Biochemist: Which surface does the nanobody cover on this rhodanese domain-containing protein from Flavobacteriales?

Target: MKTICPKECKLKMQDNPSLKVVDIREAFEYEFCNLGNVHIPMQDFLDNVDSLDKTKTYVLMCKSGNRASALANLLICEKGLNNILVMEGGIMGWKEKNDPSLNIE

Starting nanobody: QVQLVESGGGLVQAGGSLRLSCGASGTISGIYYVGWYRQASGKQRELVASIYPGDDTSYADSVKGRFTISRDNAKNTVYLQMNSLKPEDTAVYYCKAAQYRRGRNYQYWGQGTQVTVSS

In silico complex, binder last:
């Protein structure tokens, strides 16, 4: 399971259109505070994993990183995927490194 | 196959507490999500609280600070501790589990337990 820190992720997003950050949190978490990224709750992500674009790299973001790590491990073990990264510290890590003004539940 | 059984519902006065239990049995390997949902009469079923691996919990705004989801892996049981109950919390409460096994995502529901909060 590979990770990416939020600062590196922000820089790579500017230069790499194939890198997609996916917010996998529940709807009420996303509605409260989000980064404008694609929102696919974890269960929906798993339901649709076979439709993922293999040419893209998906950076999974949850609140703290725990949920995203669990999802990444499931996908590696069950599907052998190699195009999944986990954002270190989730949206809380993003707040810390990139945008302290965020108000996260 | 996973079977879910809720228990702990009942009648309680406003301000009181209840603890709901969701016991899981059968082939439980690969369960990665348990959520508590509620459905008041004439309303849509709504997510109240959820728990993912690493005790990653989330709560609907209407219950934050009053309800706590937790799990006991040794008993294969997930709890919903409901404190400071209000008449608005009256509903049938359901647990849902999601399981990922051999590349497939499965979902299971319990039969529900009634919670009635009187004023």

Structural biologist: A mostly helical one, with hydrophobic F28, M42, L46 and L74 among polar E26, Q43, D47, R67 and E78. Numbering is sequential along each chain, without an antibody scheme. All structures and binding effects here are computed, not measured, and may be mistaken.

Biochemist: Take Y52M/R101N. In CDR2, Y52 hydrogen-bonds to target E26 and touches M42 and R67; in CDR3, R101 grazes target E78.

Structural biologist: This variant is expected to be a much weaker binder, with no reliable placement. Methionine cannot replace the tyrosine's hydrogen bond, but either mutation could be responsible.

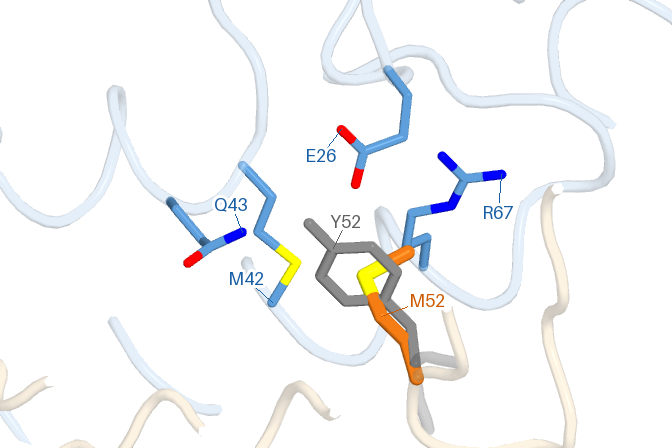
Y52M laid onto the earlier pose near target E26, M42 and R67, with the old side chain gray, the new orange and target residues blue. Each close-up shows one of several predicted models, with close polar atoms joined by dashes; a bond that most other predictions lack is treated as absent in the text.

Biochemist: And Y100D? That CDR3 tyrosine rests against target L46, L74 and E78.

Structural biologist: Expect a much weaker binder. Its position on the target becomes uncertain, probably because aspartate gives up hydrophobic contact and brings negative charge near E78.

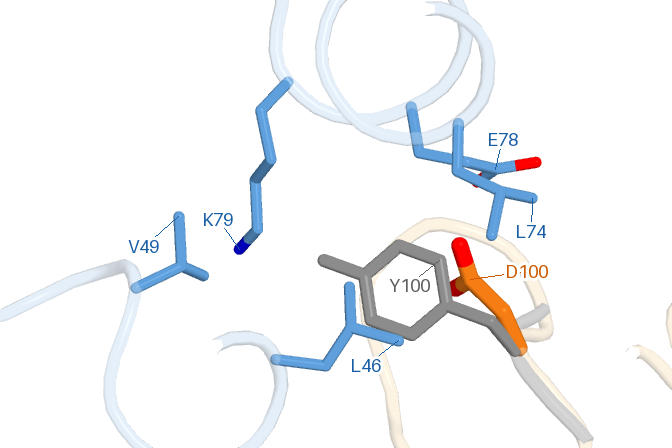
Y100D laid onto the earlier pose near target L46, L74 and E78.

Biochemist: CDR3's N105 touches target L46 and hydrogen-bonds to D47. What about N105R?

Structural biologist: A much weaker binder is predicted, without a dependable pose. Arginine could in principle pair with D47, but may be too long here.

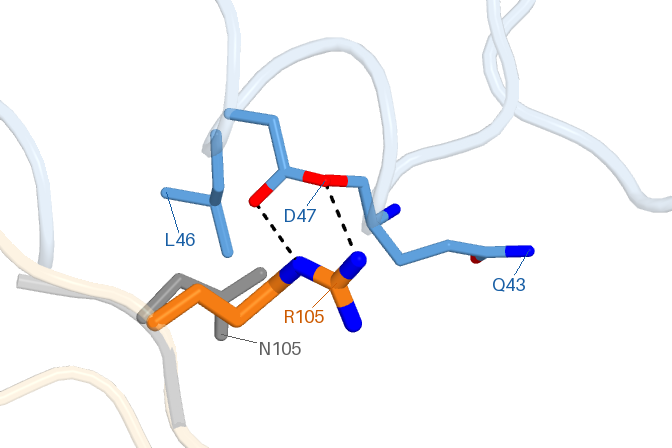
N105R with target Q43, L46 and D47.

Biochemist: What does Y33F do in CDR1, where the tyrosine meets target Q43?

Structural biologist: It is expected to make a much weaker binder, with no convincing complex. Only a hydroxyl is removed, and the contacts don't explain why that matters.

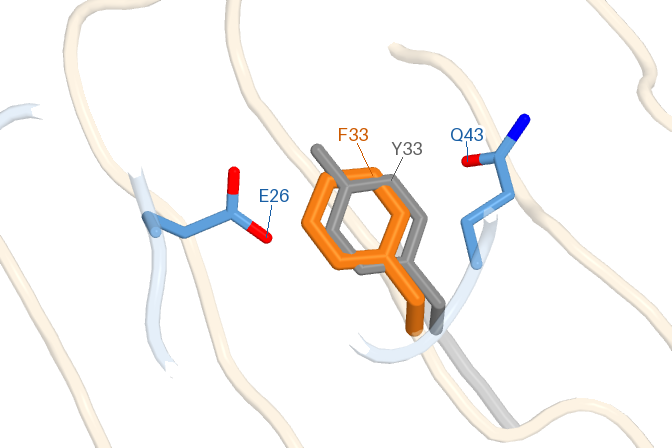
Y33F with target E26 and Q43.

Biochemist: In CDR2, S58 touches target F28 and hydrogen-bonds to E29. How does S58P fare?

Structural biologist: It is expected to be a stronger binder and becomes the running best. Proline lies against target E26, F28 and E29, and binder S50 gains a hydrogen bond to E26. The ring's fit may outweigh losing both the E29 bond and binder K64's salt bridge to target E105.

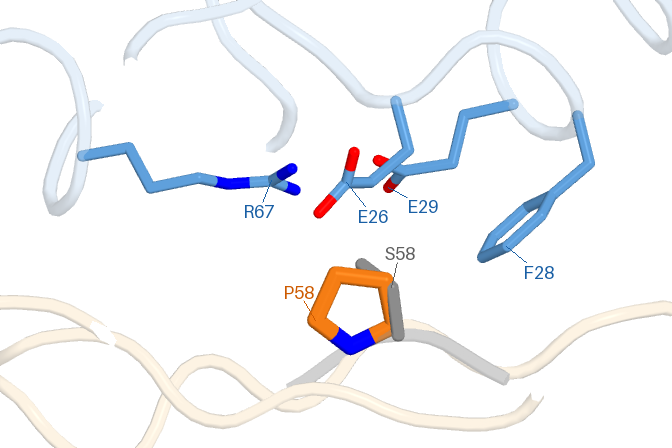
S58P with target E26, F28 and E29.

Biochemist: On that background, Y33S/P53I? Y33 contacts target Q43, and CDR2's P53 contacts target A70.

Structural biologist: Predicted binding is about unchanged, so the running best stays. S33 has no lasting contact, and I53 only brushes A70. Binder Q107 gains a hydrogen bond to target Q43, perhaps offsetting losses such as binder S50's bond to target E26.

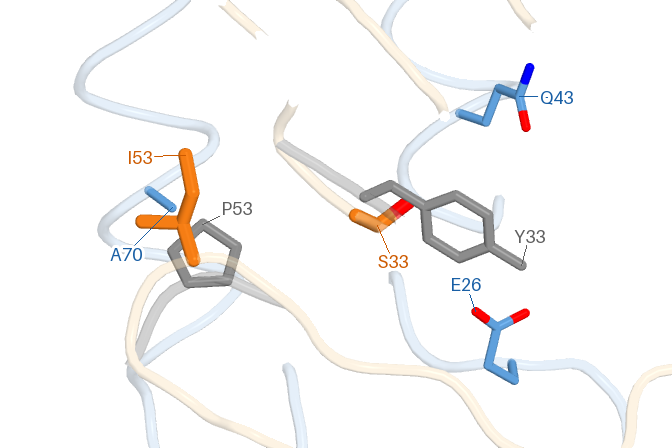
Y33S/P53I with target E26, Q43 and A70.

Biochemist: D56 in CDR2 forms a salt bridge with target R67. What happens with D56W?

Structural biologist: The expectation is a much weaker binder. No clear pose emerges, plausibly because bulky, neutral tryptophan cannot supply that charge pair.

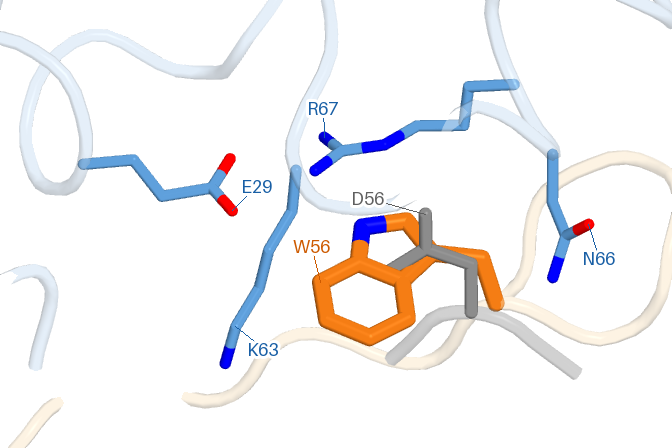
D56W with target N66 and R67.

Biochemist: How about Y52A, replacing the tyrosine against target E26, M42 and R67?

Structural biologist: That is expected to be a weaker binder. Alanine keeps only R67, and binder R102 and G103 lose their backbone bonds to target E78, though binder Y33 now bonds to E26. Like methionine, alanine lacks the ring and hydroxyl that seem to suit this spot.

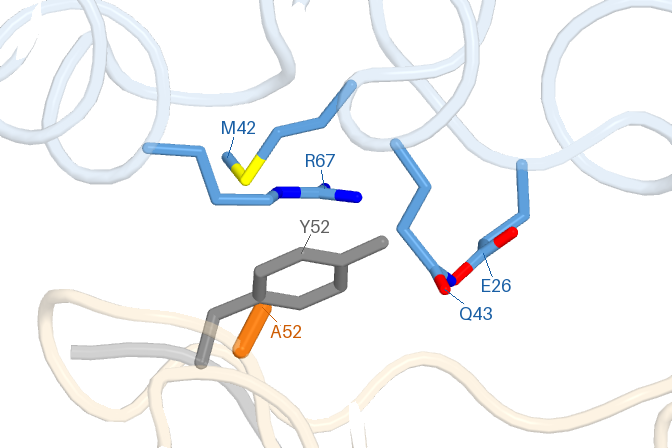
Y52A with target E26, M42 and R67.

Biochemist: And Y33H/P58I? Y33 meets target Q43, while P58 lies against target E26, F28 and E29.

Structural biologist: The pair should give a much weaker binder, by prediction, and cannot be placed reliably. Losing proline's compact fit may contribute, but the two effects can't be separated.

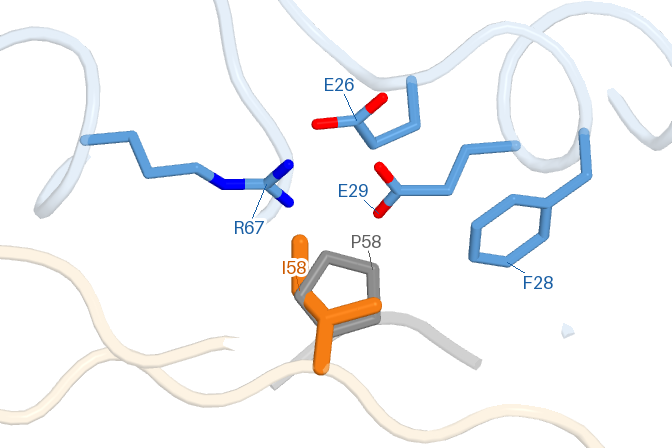
P58I with target E26, F28 and E29.

Biochemist: Y33I/S50A changes that same Q43 contact and the CDR2 serine bonded to target E26.

Structural biologist: A much weaker binder is expected. I33 still touches Q43, but A50 makes no lasting contact, and binder Y32, P58 and A98 each lose one. Removing the serine's bond may loosen the fit, though I33 could too.

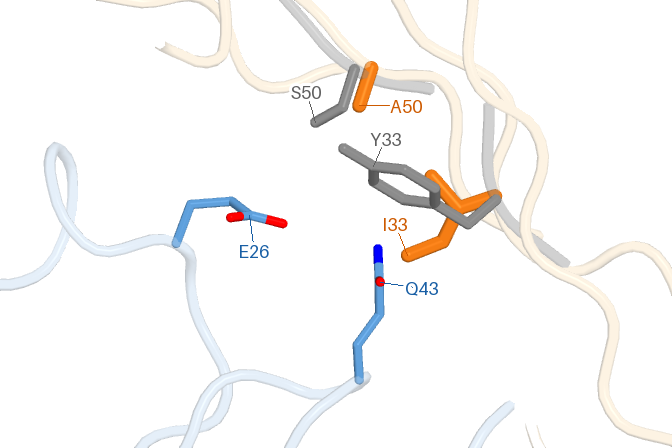
Y33I/S50A with target E26 and Q43.

Biochemist: What if D56L replaces the aspartate paired with target R67?

Structural biologist: It comes out as a much weaker binder in the prediction, with no settled pose. Leucine is far smaller than tryptophan, so their shared lack of charge is the likelier problem.

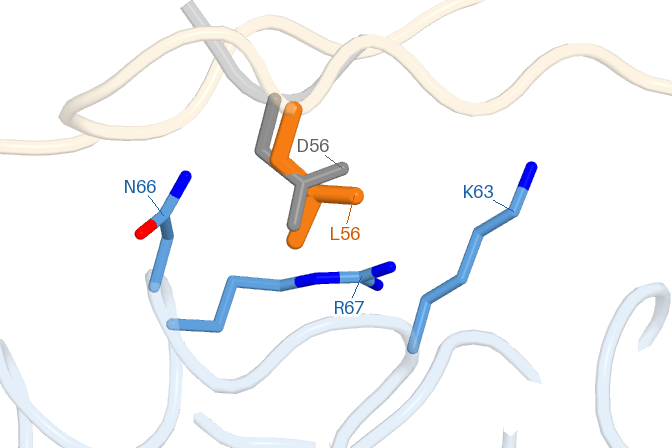
D56L laid onto the earlier pose near target N66 and R67.

Biochemist: Now Y100F/R102E, in CDR3. Y100 touches target L46, L74 and E78, and R102's backbone bonds to E78.

Structural biologist: This one is expected to be a stronger binder, making it the running best. F100 keeps those contacts and reaches target K79, E102 retains the backbone bond, and binder K64 regains its salt bridge to target E105. Phenylalanine may suit the leucines better, but neither mutation is tested alone.

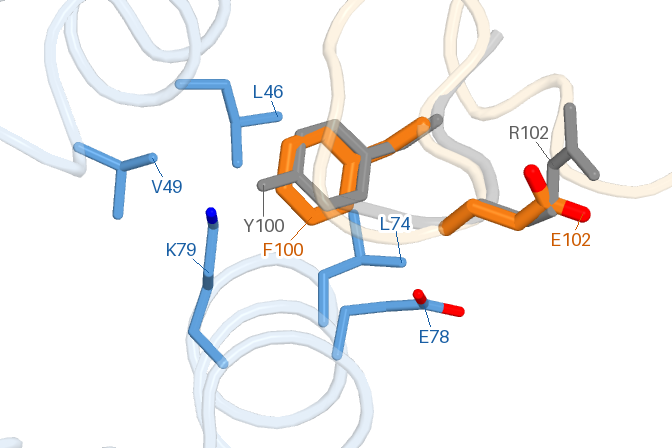
Y100F/R102E with target L46, L74, E78 and K79.

Biochemist: And Y32L/G103Y? CDR1's Y32 spans target M42, Q43, L46 and L74; CDR3's G103 makes backbone bonds to target E78 and K79.

Structural biologist: Together they are predicted to make a much weaker binder. L32 reaches only M42 and L74, Y103 touches E78 and K79 without those bonds, and binder N105 replaces K96 in bonding to target Q43. Reduced coverage or a distorted loop could explain it.

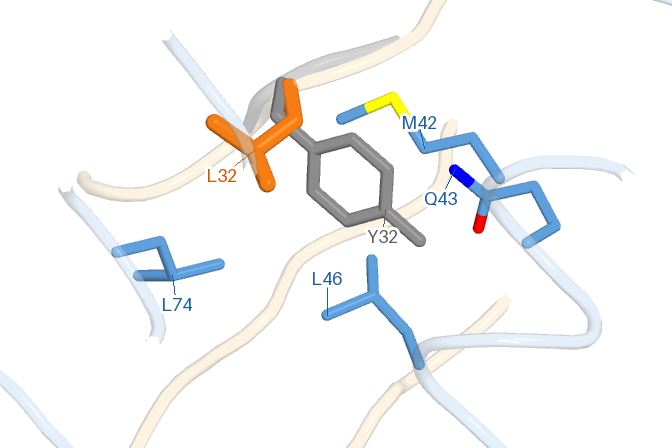
Y32L with target M42, Q43, L46 and L74.

Biochemist: What of G54A/K96G? CDR2's G54 skims target N66, and CDR3's K96 hydrogen-bonds to target Q43.

Structural biologist: Expect a much weaker binder, with no trustworthy pose. Removing lysine's bond is a plausible cause, although alanine might also strain CDR2.

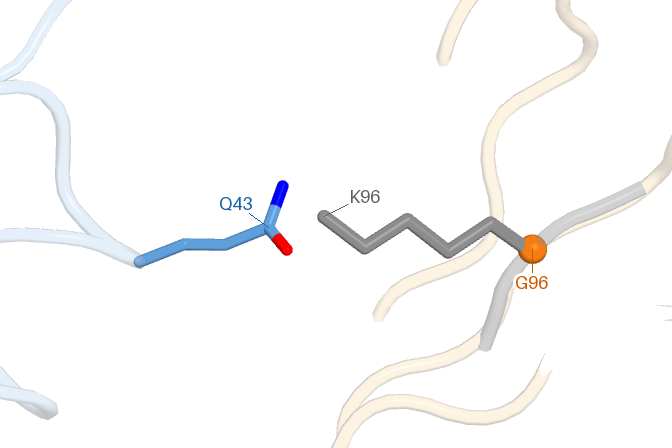
K96G laid onto the earlier pose near target Q43.

Biochemist: In the running best, CDR3's Q107 hydrogen-bonds to target D47. What does Q107H do?

Structural biologist: It yields what is expected to be a stronger binder, and is carried forward. Histidine bonds to both Q43 and D47 on the target, so its ring probably helps by bridging them.

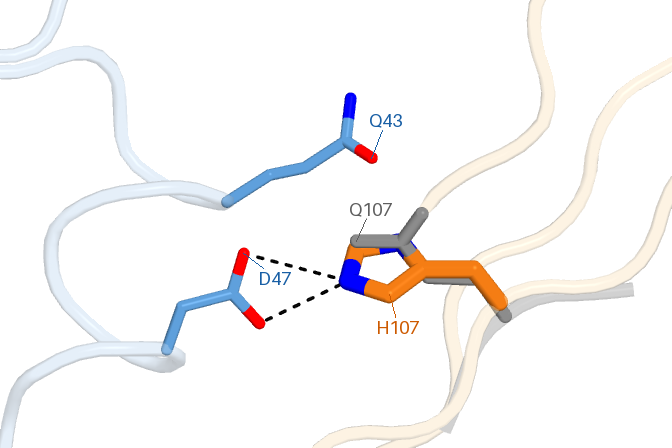
Q107H with target Q43 and D47.

Biochemist: Consider A98G/E102R. CDR3's A98 touches target Q43, and E102's backbone bonds to target E78.

Structural biologist: It is expected to bind about as well, leaving the running best in place. G98 hardly reaches Q43, and binder G103 and H107 lose bonds to target K79 and Q43, respectively. R102 keeps the backbone bond, suggesting that its charge matters little.

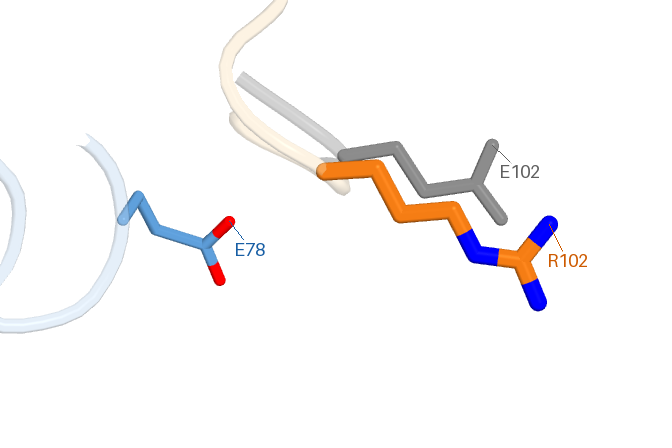
E102R with target E78.

Biochemist: And A98Y/F100Y? A98 sits against target Q43, and F100 against target L46, L74 and E78.

Structural biologist: The prediction is a much weaker binder. Y100 keeps those contacts, while Y98 adds target L46 and a hydrogen bond to D47. However, binder Y32 loses Q43 and L46, and binder E102 loses its E78 bond. The larger residue at 98 may crowd its neighbours, though its effect isn't isolated.

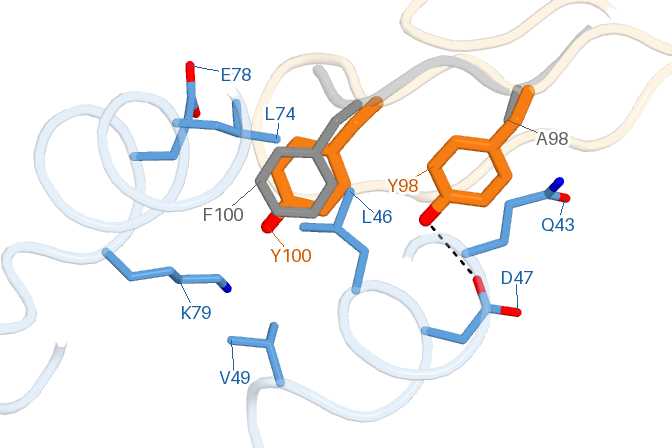
A98Y/F100Y with target Q43, L46, D47, L74 and E78.

Biochemist: Which design is best overall?

Structural biologist: The one carrying S58P/Y100F/R102E/Q107H, expected to be a much stronger binder than the start, with a confidently modelled interface.

Final nanobody: QVQLVESGGGLVQAGGSLRLSCGASGTISGIYYVGWYRQASGKQRELVASIYPGDDTPYADSVKGRFTISRDNAKNTVYLQMNSLKPEDTAVYYCKAAQFREGRNYHYWGQGTQVTVSS

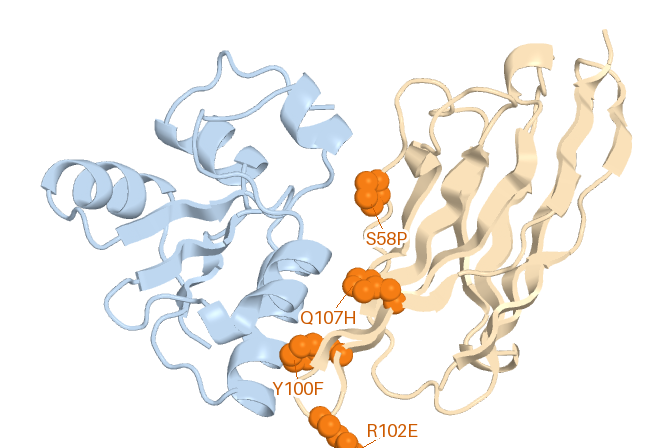
The final complex, with the target pale blue, the binder pale orange and side chains differing from the start as orange spheres.

Biochemist: So what does this target want from a binder?

Structural biologist: The predictions favor aromatic rings at binder 32 and 100 over target L46 and L74, and tyrosine at 52 between target E26, M42 and R67. They favor binder D56 paired with target R67, P58 against target F28, and S50 bonded to target E26. Target Q43 and D47 suit hydrogen-bonding partners, supplied by binder K96, N105 and H107, while target E78 and K79 engage the binder's backbone at 102 and 103.

They argue against hydrophobic residues at binder 56, aspartate at 100, arginine at 105, alanine at 52 and phenylalanine at 33. Bulk at 98 or 103 also looks risky, though that evidence comes only from paired mutations.